# A helical minibinder against a HEPN domain-containing protein

Let's begin with the starting design, a 65-residue minibinder whose two helices lie against a HEPN domain-containing protein.

Here is the target: MIKEFQYYINNNLVRKGSPDKIEAEALIKKAEGRIKFSIKTREINENTAPYIFEDIYECLREASQSLMSLKGYKPYSHEVIISFFKKFCNFEEQDVDTFNRYRILRNKTIYRGERVSSEKCKEALNFLVIFLPKIKKEFILQI

And here is the starting binder: NQVEKNEKQLKVLEEIISDLSEIIKKTKDEEIIGTAAEFLEYIQDLYDEVEEEKKEAEKREKGEQ

Here is the predicted structure of the unmutated complex.
């Protein structure tokens, strides 16, 4: 269950420092690089889907973490990003919940060896196409 | 039974969550904090999953409700 943002601060799961625009811009560029050099360069099939899904998730995570860097927050876990979205951003609840389900899936691939099907990977790609521009729009509004 | 199994699982997970949370609060090593925090995140997700499983098992014991 995602906690309110202050919980993560109080429990040392996120750190507040100075706003870091250089880091924020680097994270956005890294996320864009994943699209150009990894995600768009490979066909999604049952063999590639687990690896393409990882890059899709990391693309979204890096873009999302860039917003936190603009406010000086450094998260130690990915669920903090969900709480940050709810406190500081105006994303639709459906989009935030969808990203959170991909966070949970990503952790299952690590800790349980859950495989990502080509269909699930294609769904994640469709979500990336929809949600990444919304993150980038928020980035522009905050700089 | 399933409800009792889930209750035992939740008790163990609560102990793990408590221990990891204390480690994260006490340590100053950012690499250890990061690793422990990612593991804690998964354990909390697992706790939520077991809690939901228990809820479903309780419904089956009461019938279709």
């Amino acid at each position: 269950m995602i906690k309110e943002f202050q919980y993560y601060i109080n429990n040392n799961l996120v750190r507040k420092g100075s706003p870091d625009k250089i880091e924020a811009e680097a994270l956005i560029k890294k996320a864009e690089g994943r699209i150009k050099f990894s995600i768009k360069t490979r066909e999604i099939n049952e063999n590639t889907a687990p690896y393409i899904f990882e890059d899709i998730y990391e693309c979204l995570r890096e873009a999302s973490q860039s917003l936190m860097s603009l406010k000086g927050y450094k998260p130690y876990s990915h669920e903090v990003i969900i709480s940050f979205f709810k406190k500081f951003c105006n994303f639709e609840e459906q989009d935030v919940d969808t990203f959170n389900r991909y966070r949970i899936l990503r952790n299952k691939t690590i800790y349980r060896g859950e495989r990502v099907s080509s269909e699930k990977c294609k769904e994640a790609l469709n979500f990336l196409v929809i949600f990444l521009p919304k993150i980038k729009k928020e980035f522009i509004l905050q700089i | 039974n399933q409800v009792e199994k889930n209750e035992k699982q939740l008790k163990v997970l609560e102990e793990i969550i408590s221990d990891l949370s204390e480690i994260i609060k006490k340590t100053k090593d950012e690499e250890i904090i990061g690793t422990a925090a990612e593991f804690l995140e998964y354990i909390q997700d697992l706790y939520d999953e077991v809690e939901e499983e228990k809820k479903e098992a309780e419904k089956r014991e009461k019938g279709e409700q």

Every structure and binding outcome we discuss is a computed prediction, and none comes from an experiment.

The binder's second helix makes most of the contact. Near its start, E30 pairs with the target's R15, while I33 and A37 rest on the target's Y76. In the middle, the binder's E41 reaches a polar site formed by the target's S77, H78, E79, R103 and N107. Farther along, the binder's Y42 and E49 meet the target's R112. The first helix contributes I24 and K25, beside the target's N11, N12 and L13.

Each round makes mutations in the reference, our leading design at that point, and compares the result with it.

## The acidic face and its flanks

Round one makes E41N and Q44Y. E41 forms a salt bridge with the target's R103 and hydrogen bonds to N107 and the backbone of H78 and E79, whereas Q44 only grazes the target's Y7 and E79. With these mutations, the modelled complex seems far more loosely bound. No reliable binding arrangement emerges. Asparagine lacks the charge to pair with arginine, a plausible cause, though the tyrosine could contribute.

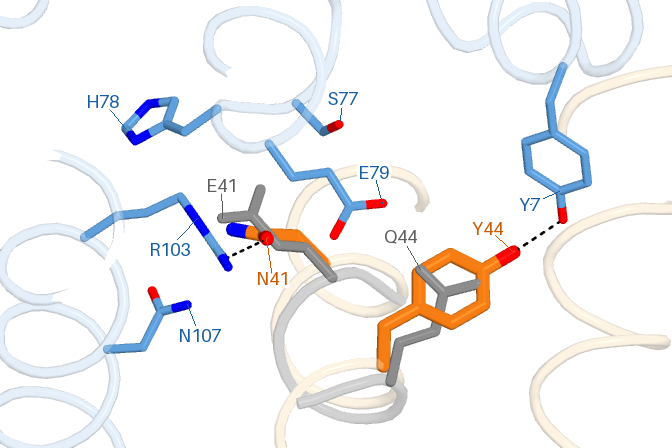
E41N and Q44Y near the target's Y7, H78, E79 and R103, with old side chains gray, new ones orange and target residues blue. The close-ups each come from a single predicted structure, whose polar contacts are dashed; only those that persist from model to model count as bonds in the text.

Round two takes I24, which lies against the target's N12 and L13, and D45, which pairs with its R103. Consider I24R with D45N, which tends to worsen predicted binding greatly. The binder has no dependable placement. A charge enters a hydrophobic contact while another leaves a salt bridge, and either could be responsible.

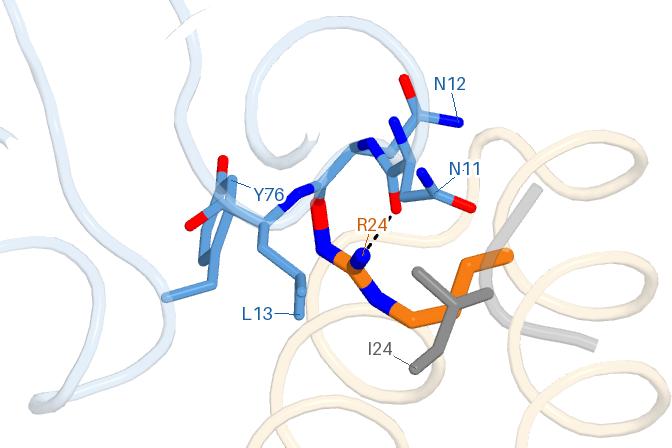
I24R beside the target's N11, N12, L13 and Y76.

Next come I33S and D48F. I33 leans on the target's Y76, and D48 hydrogen bonds to the backbone of its M1. Where these mutations are made, predicted affinity falls steeply. The docking is too uncertain to read contacts from, but serine offers an aromatic ring little surface, and phenylalanine's side chain cannot keep that hydrogen bond.

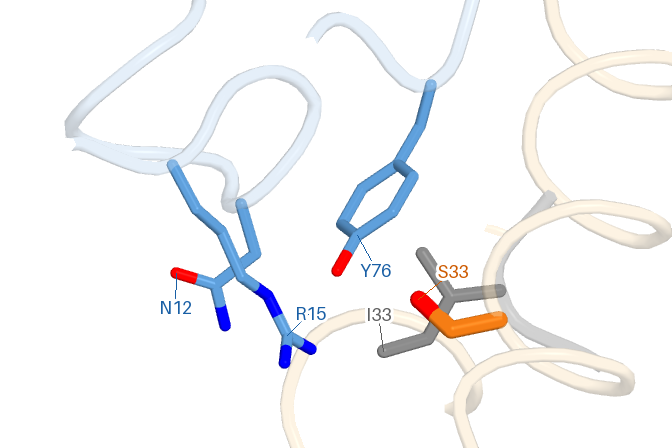
I33S with the target's N12, R15 and Y76.

Round four, D45H with E49A, replaces the partners of the target's R103 and R112. With this pair, the computed complex seems much more loosely bound. Its geometry is again unresolved. Removing acids that face arginines probably costs electrostatic attraction, although we cannot divide the loss between them.

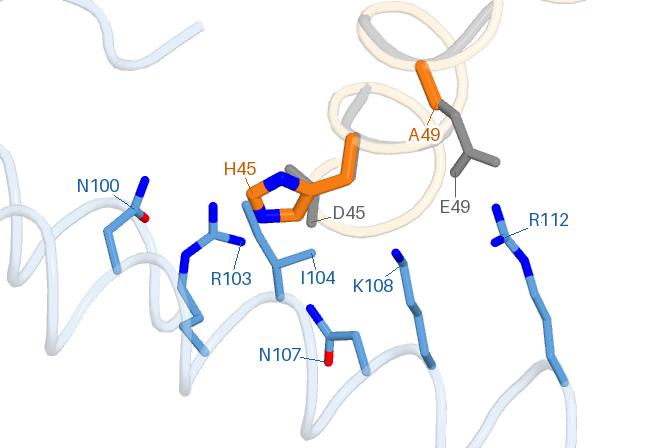
D45H and E49A, laid onto the earlier design's pose, near the target's R103, N107 and R112.

## Around the target's Y76 and R103

Round five makes S21H, at a position without a lasting target contact, and I33K, at the contact with the target's Y76. Consider this combination, which tends to improve predicted binding. H21 hydrogen bonds to the target's Y7 and rests against N11. K33 stays on the target's Y76, presumably through the hydrocarbon part of its side chain.

The binder's E30 and Q44 also gain hydrogen bonds, to the target's Y76 and Y7 respectively. Meanwhile I24 loses a backbone hydrogen bond to the target's N12, and K25 lets go of its N11. The exchange appears favorable overall, though neither mutation can claim the credit alone. Both enter the reference.

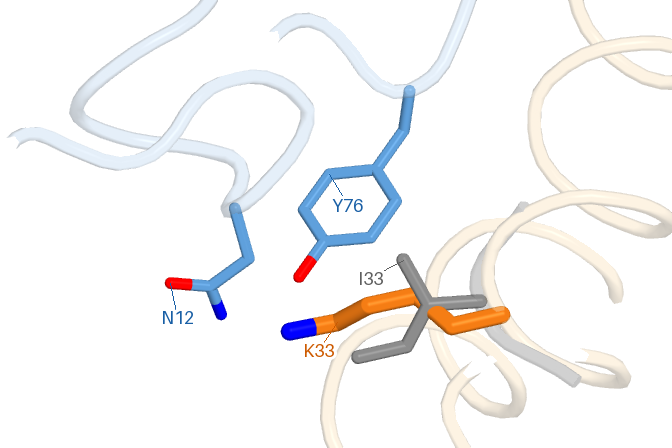
I33K beside the target's N12 and Y76.

Round six shortens two acids with E38D and E41D. E38 merely brushes the target's Y76 and Y111, while E41 occupies the polar site at R103. Where both are shortened, computed affinity climbs. D38 forms a salt bridge with the target's R106 and a hydrogen bond to Y111. D41 keeps the glutamate's salt bridge and hydrogen bonds and adds a bond to the target's S77.

Nearby, the backbone of the binder's F39 bonds to the target's Y111 and D45 bonds to its N107, though Q44 loses its bond to Y7. Aspartate carries the same charge on a shorter arm, which may let the helix seat more snugly. We carry both mutations forward in the reference.

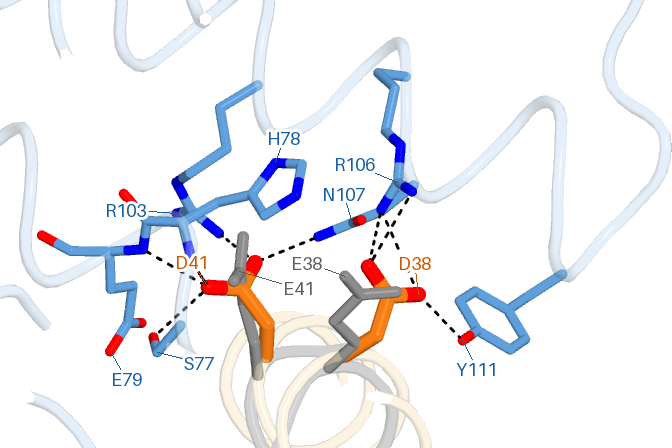
E41D and E38D among the target's S77, H78, R103, R106, N107 and Y111.

## The rim and the center

Round seven pairs I24V, at the contact with the target's N12 and L13, with Q65N, at the binder's free end. With these mutations, the predicted complex seems about as tightly bound. V24 keeps both neighbors, N65 stays clear, and the binder's K33 picks up contact with the target's N12. A smaller branched hydrophobe apparently serves, but the reference is unchanged.

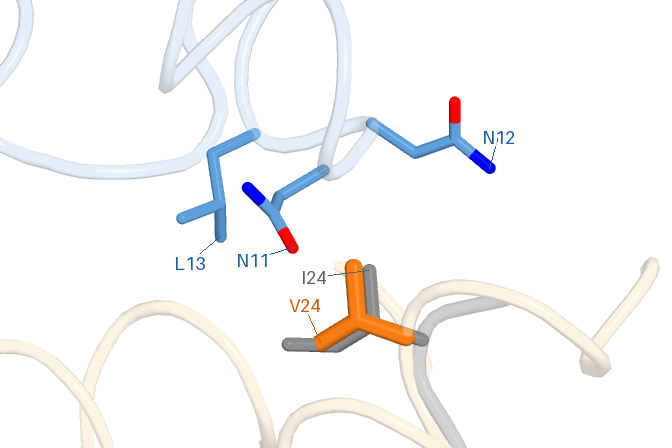
I24V next to the target's N11, N12 and L13.

Now we have G34D and Q44S. G34 skims the target's Y76, and Q44 its K3 and E79. Consider this pair, which tends to leave predicted binding alone. D34 rests on the target's Y76, K33 again reaches its N12, and S44 remains marginal. Extra contact at the rim need not bring a gain, and we keep neither mutation.

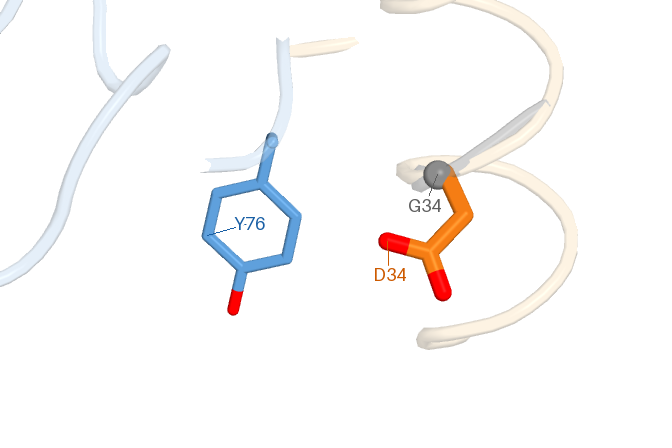
G34D beside the target's Y76.

Round nine makes K28S in the binder's connecting loop and K55E late in its second helix. Neither lysine holds on to the target. Where these are made, modelled affinity is essentially preserved. The replacements also stay out of contact, which probably explains why even a charge reversal passes quietly. The reference stands.

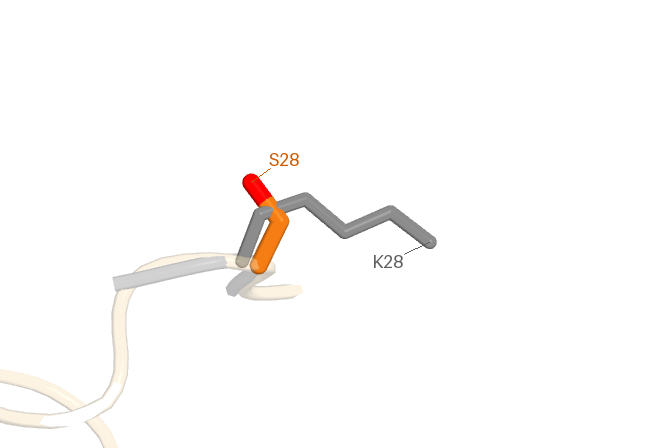
K28S, with no target residue close enough to be drawn.

Round ten makes D41H and D45E, at two aspartates that both engage the target's R103 and N107. With these mutations, the modelled complex seems far more loosely bound. The binder finds no convincing position. Histidine puts a bulky, largely neutral ring in the polar site, and glutamate lengthens the neighboring acid, so charge or fit could be at fault.

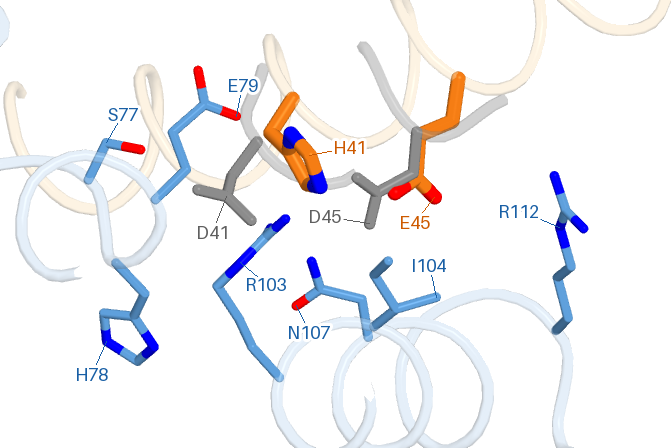
D41H and D45E near the target's S77, H78, E79, R103 and N107.

## The hydrophobic contacts and the periphery

Round eleven changes I24, against the target's N12 and L13, and A37, against its Y76. Consider I24S with A37V, which tends to worsen predicted binding. S24 loses touch with the target, while V37 reaches its L13, Y76 and S77. The binder's K25 and D48 settle against the target's N11 and M1 respectively, but E30 no longer lies against Y76. Lost hydrophobic contact at 24 or crowding at 37 may outweigh the additions.

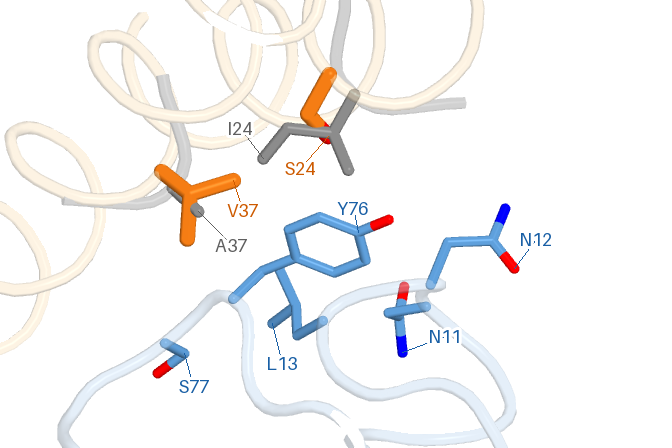
A37V and I24S with the target's N12, L13, Y76 and S77.

Next, S18D alters a residue away from the interface, and Q44S again trims the side chain that grazes the target's K3 and E79. Where both are made, expected affinity is about the same. D18 finds no partner, and S44 just brushes the target's E79. Neither position seems to bear much load, and the reference stays.

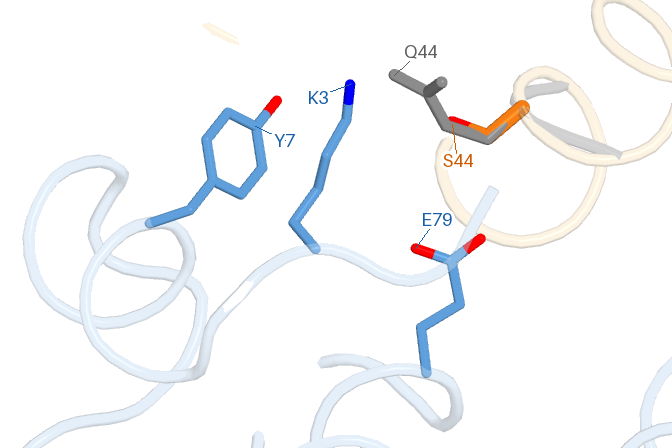
Q44S near the target's K3, Y7 and E79.

Round thirteen combines K28S with K59R, both at positions without a steady partner. With this pair, the computed complex seems just about as tightly bound. Neither new side chain engages the target, so there is presumably little to gain or lose, and neither is retained.

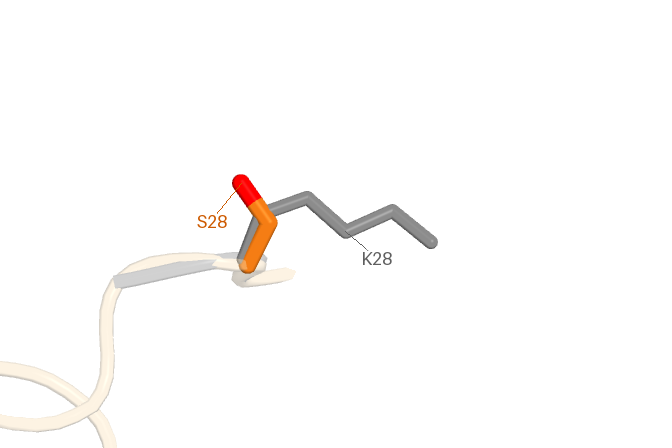
K28S, with no target residue near enough to show.

Round fourteen makes Q44Y and D48L. Q44 has only glancing contacts, while D48 bonds to the backbone of the target's M1 and sits near its like-charged E79. Consider these mutations, which tend to leave predicted binding alone. Y44 hydrogen bonds to the target's Y7, and L48 hardly reaches M1. The new bond and reduced repulsion may offset the lost bond. We keep the reference, but tyrosine is tolerated here, which casts more suspicion on E41N in round one.

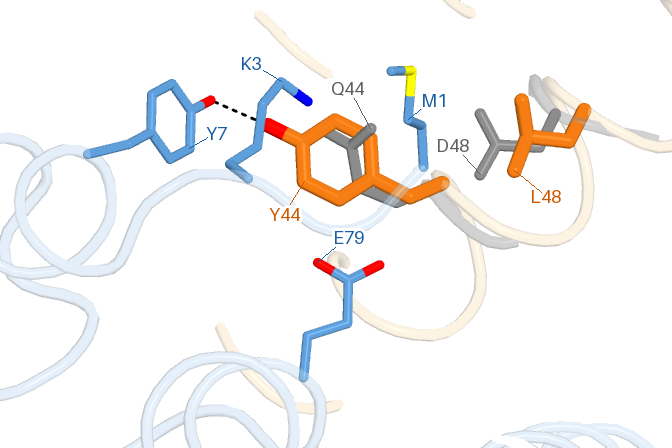
Q44Y and D48L with the target's M1, K3, Y7 and E79.

Round fifteen makes I24M and K33M, at the contacts with the target's N12 and L13 and with its Y76. Where the methionines go in, predicted affinity slips. M24 keeps the target's L13 but loses N12, and M33 stays on Y76. The binder's D41 is also no longer close to the target's E79. An unbranched chain may fit position 24 less well, though losing the lysine could matter too.

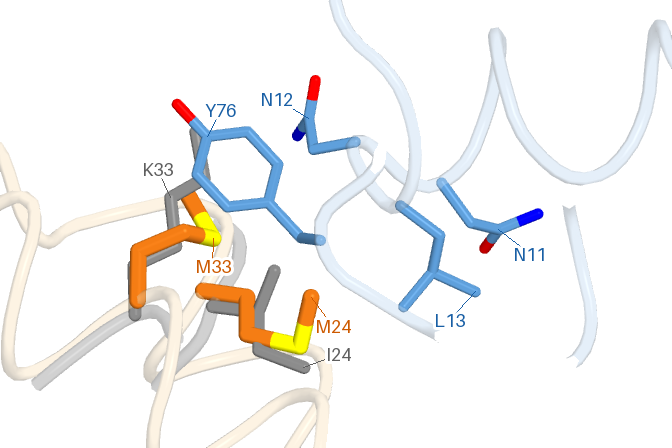
I24M and K33M beside the target's N12, L13 and Y76.

Then come I24Q, at that same contact with the target's N12 and L13, and L46A, at a leucine just within reach of its R112. With these mutations, the modelled complex seems much more loosely bound. No trustworthy arrangement is left to inspect. Glutamine joins arginine and serine as a polar replacement at 24 in a variant that fares poorly, suggesting a need for hydrophobic surface, although L46A may contribute.

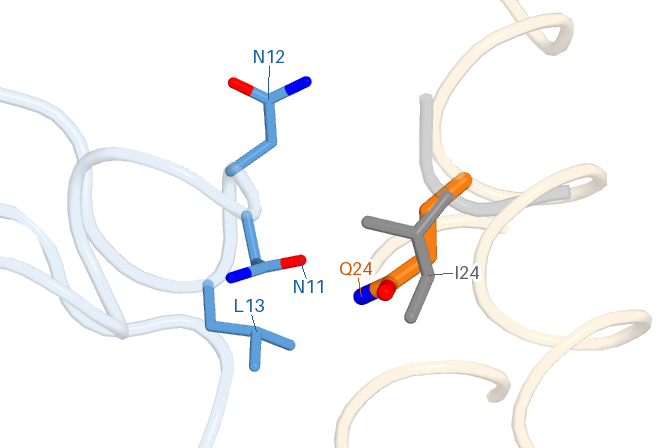
I24Q, laid onto the earlier design's pose, near the target's N11, N12 and L13.

## Around the target's N107 and Y111

Round seventeen makes Y42H and L46F. Y42 lies against the target's N107 and Y111 and hydrogen bonds to R112, which L46 grazes. Consider this pair, which tends to weaken predicted binding. H42 touches the same residues without the hydrogen bond, and F46 leans on the target's R112. Farther away, the binder's H21 loses its bond to the target's Y7. The added aromatic contact apparently cannot replace these polar ones.

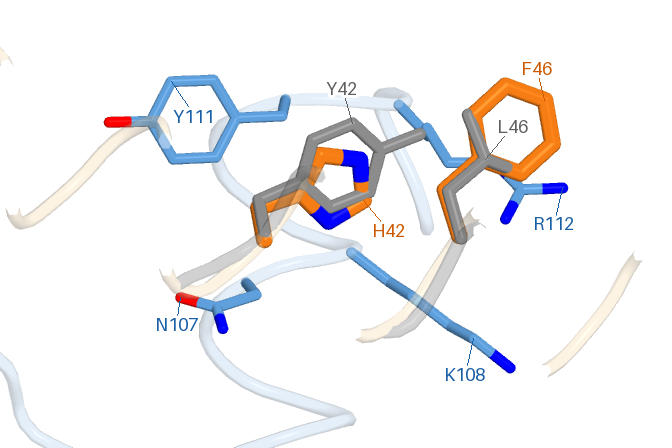
Y42H and L46F with the target's N107, Y111 and R112.

Round eighteen brings K33Q, on the target's Y76, and D41E, in the polar site at its S77 and R103. Where these are made, computed affinity drops sharply. Q33 stays on the target's Y76 and bonds to the backbone of N12. E41 keeps the salt bridge but loses the hydrogen bond to the target's S77.

Although the binder's Q44 regains its bond to the target's Y7, E30 parts from Y76 and F39 loses its backbone bond to Y111. The longer acid may shift the helix, but K33Q prevents a clean attribution.

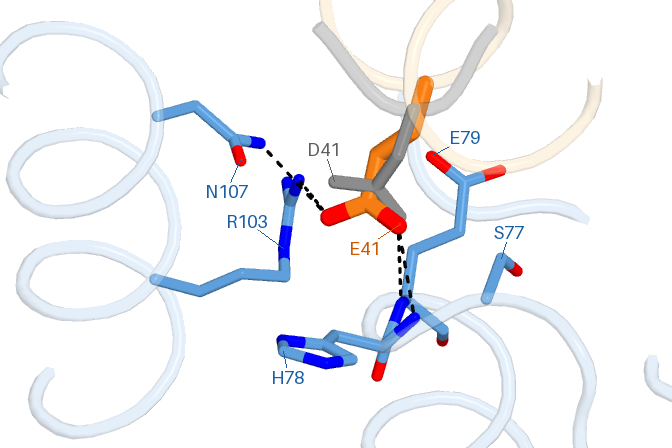
D41E among the target's S77, H78, E79, R103 and N107.

Round nineteen makes D38E and D48H. D38 engages the target's R106 and Y111, and D48 the backbone of its M1. With these mutations, the predicted complex seems more loosely bound. E38 keeps the salt bridge, but the hydrogen bonds from positions 38 and 39 to the target's Y111 vanish, and H48 has no steady partner. Since position 48 can accept leucine, the longer acid is a reasonable suspect, though the histidine may share the cost.

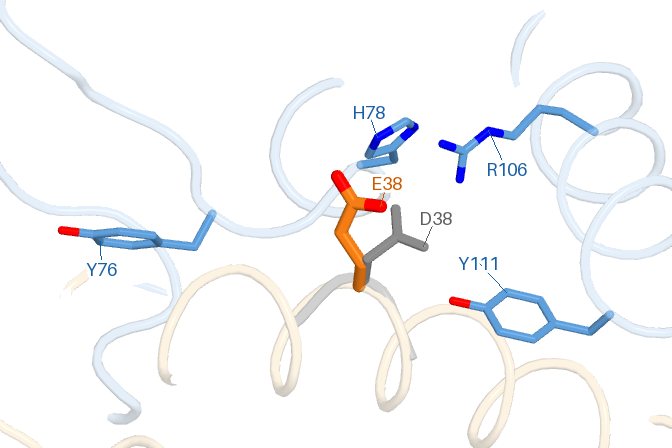
D38E near the target's Y76, H78, R106 and Y111.

## The whole interface

The best design overall comes from round six and carries S21H, I33K, E38D and E41D. It is predicted to bind far better than the start, with an interface modelled with confidence.

Its sequence is: NQVEKNEKQLKVLEEIISDLHEIIKKTKDEEIKGTAADFLDYIQDLYDEVEEEKKEAEKREKGEQ

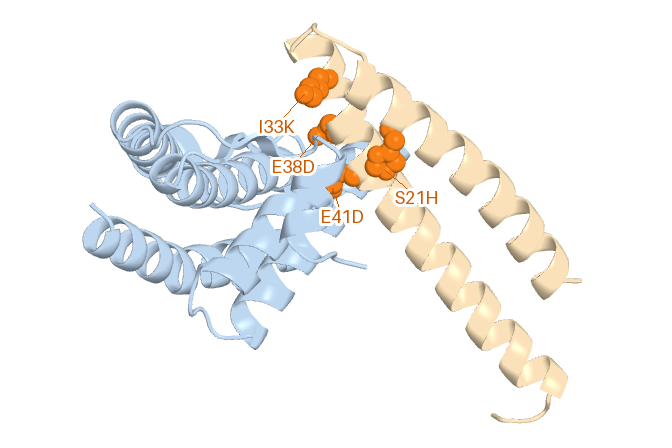
The whole final complex, target pale blue and binder pale orange, with side chains that differ from the start as orange spheres.

So what does this target want? The predictions favor a helix presenting acids to its arginines. Aspartates at binder positions 38, 41 and 45 meet the target's R106 and R103, and hydrogen bond to its S77, N107 and Y111. Glutamates at 30 and 49 pair with the target's R15 and R112.

Around those acids, the predictions favor a branched hydrophobe at 24 against the target's L13, histidine at 21 together with lysine at 33, alanine at 37 against its Y76, and tyrosine at 42 reaching its R112. The binder's F39 and L40 rest on the target's Y111 and L13, though neither is varied here. Positions 18, 28, 44, 55, 59 and 65 accept some change with little predicted effect.

Because the mutations come in pairs, these preferences remain inferences. The predictions argue against neutralizing or lengthening the central aspartates, putting polar or unbranched side chains at 24, and trading established hydrogen bonds for extra bulk at the rim.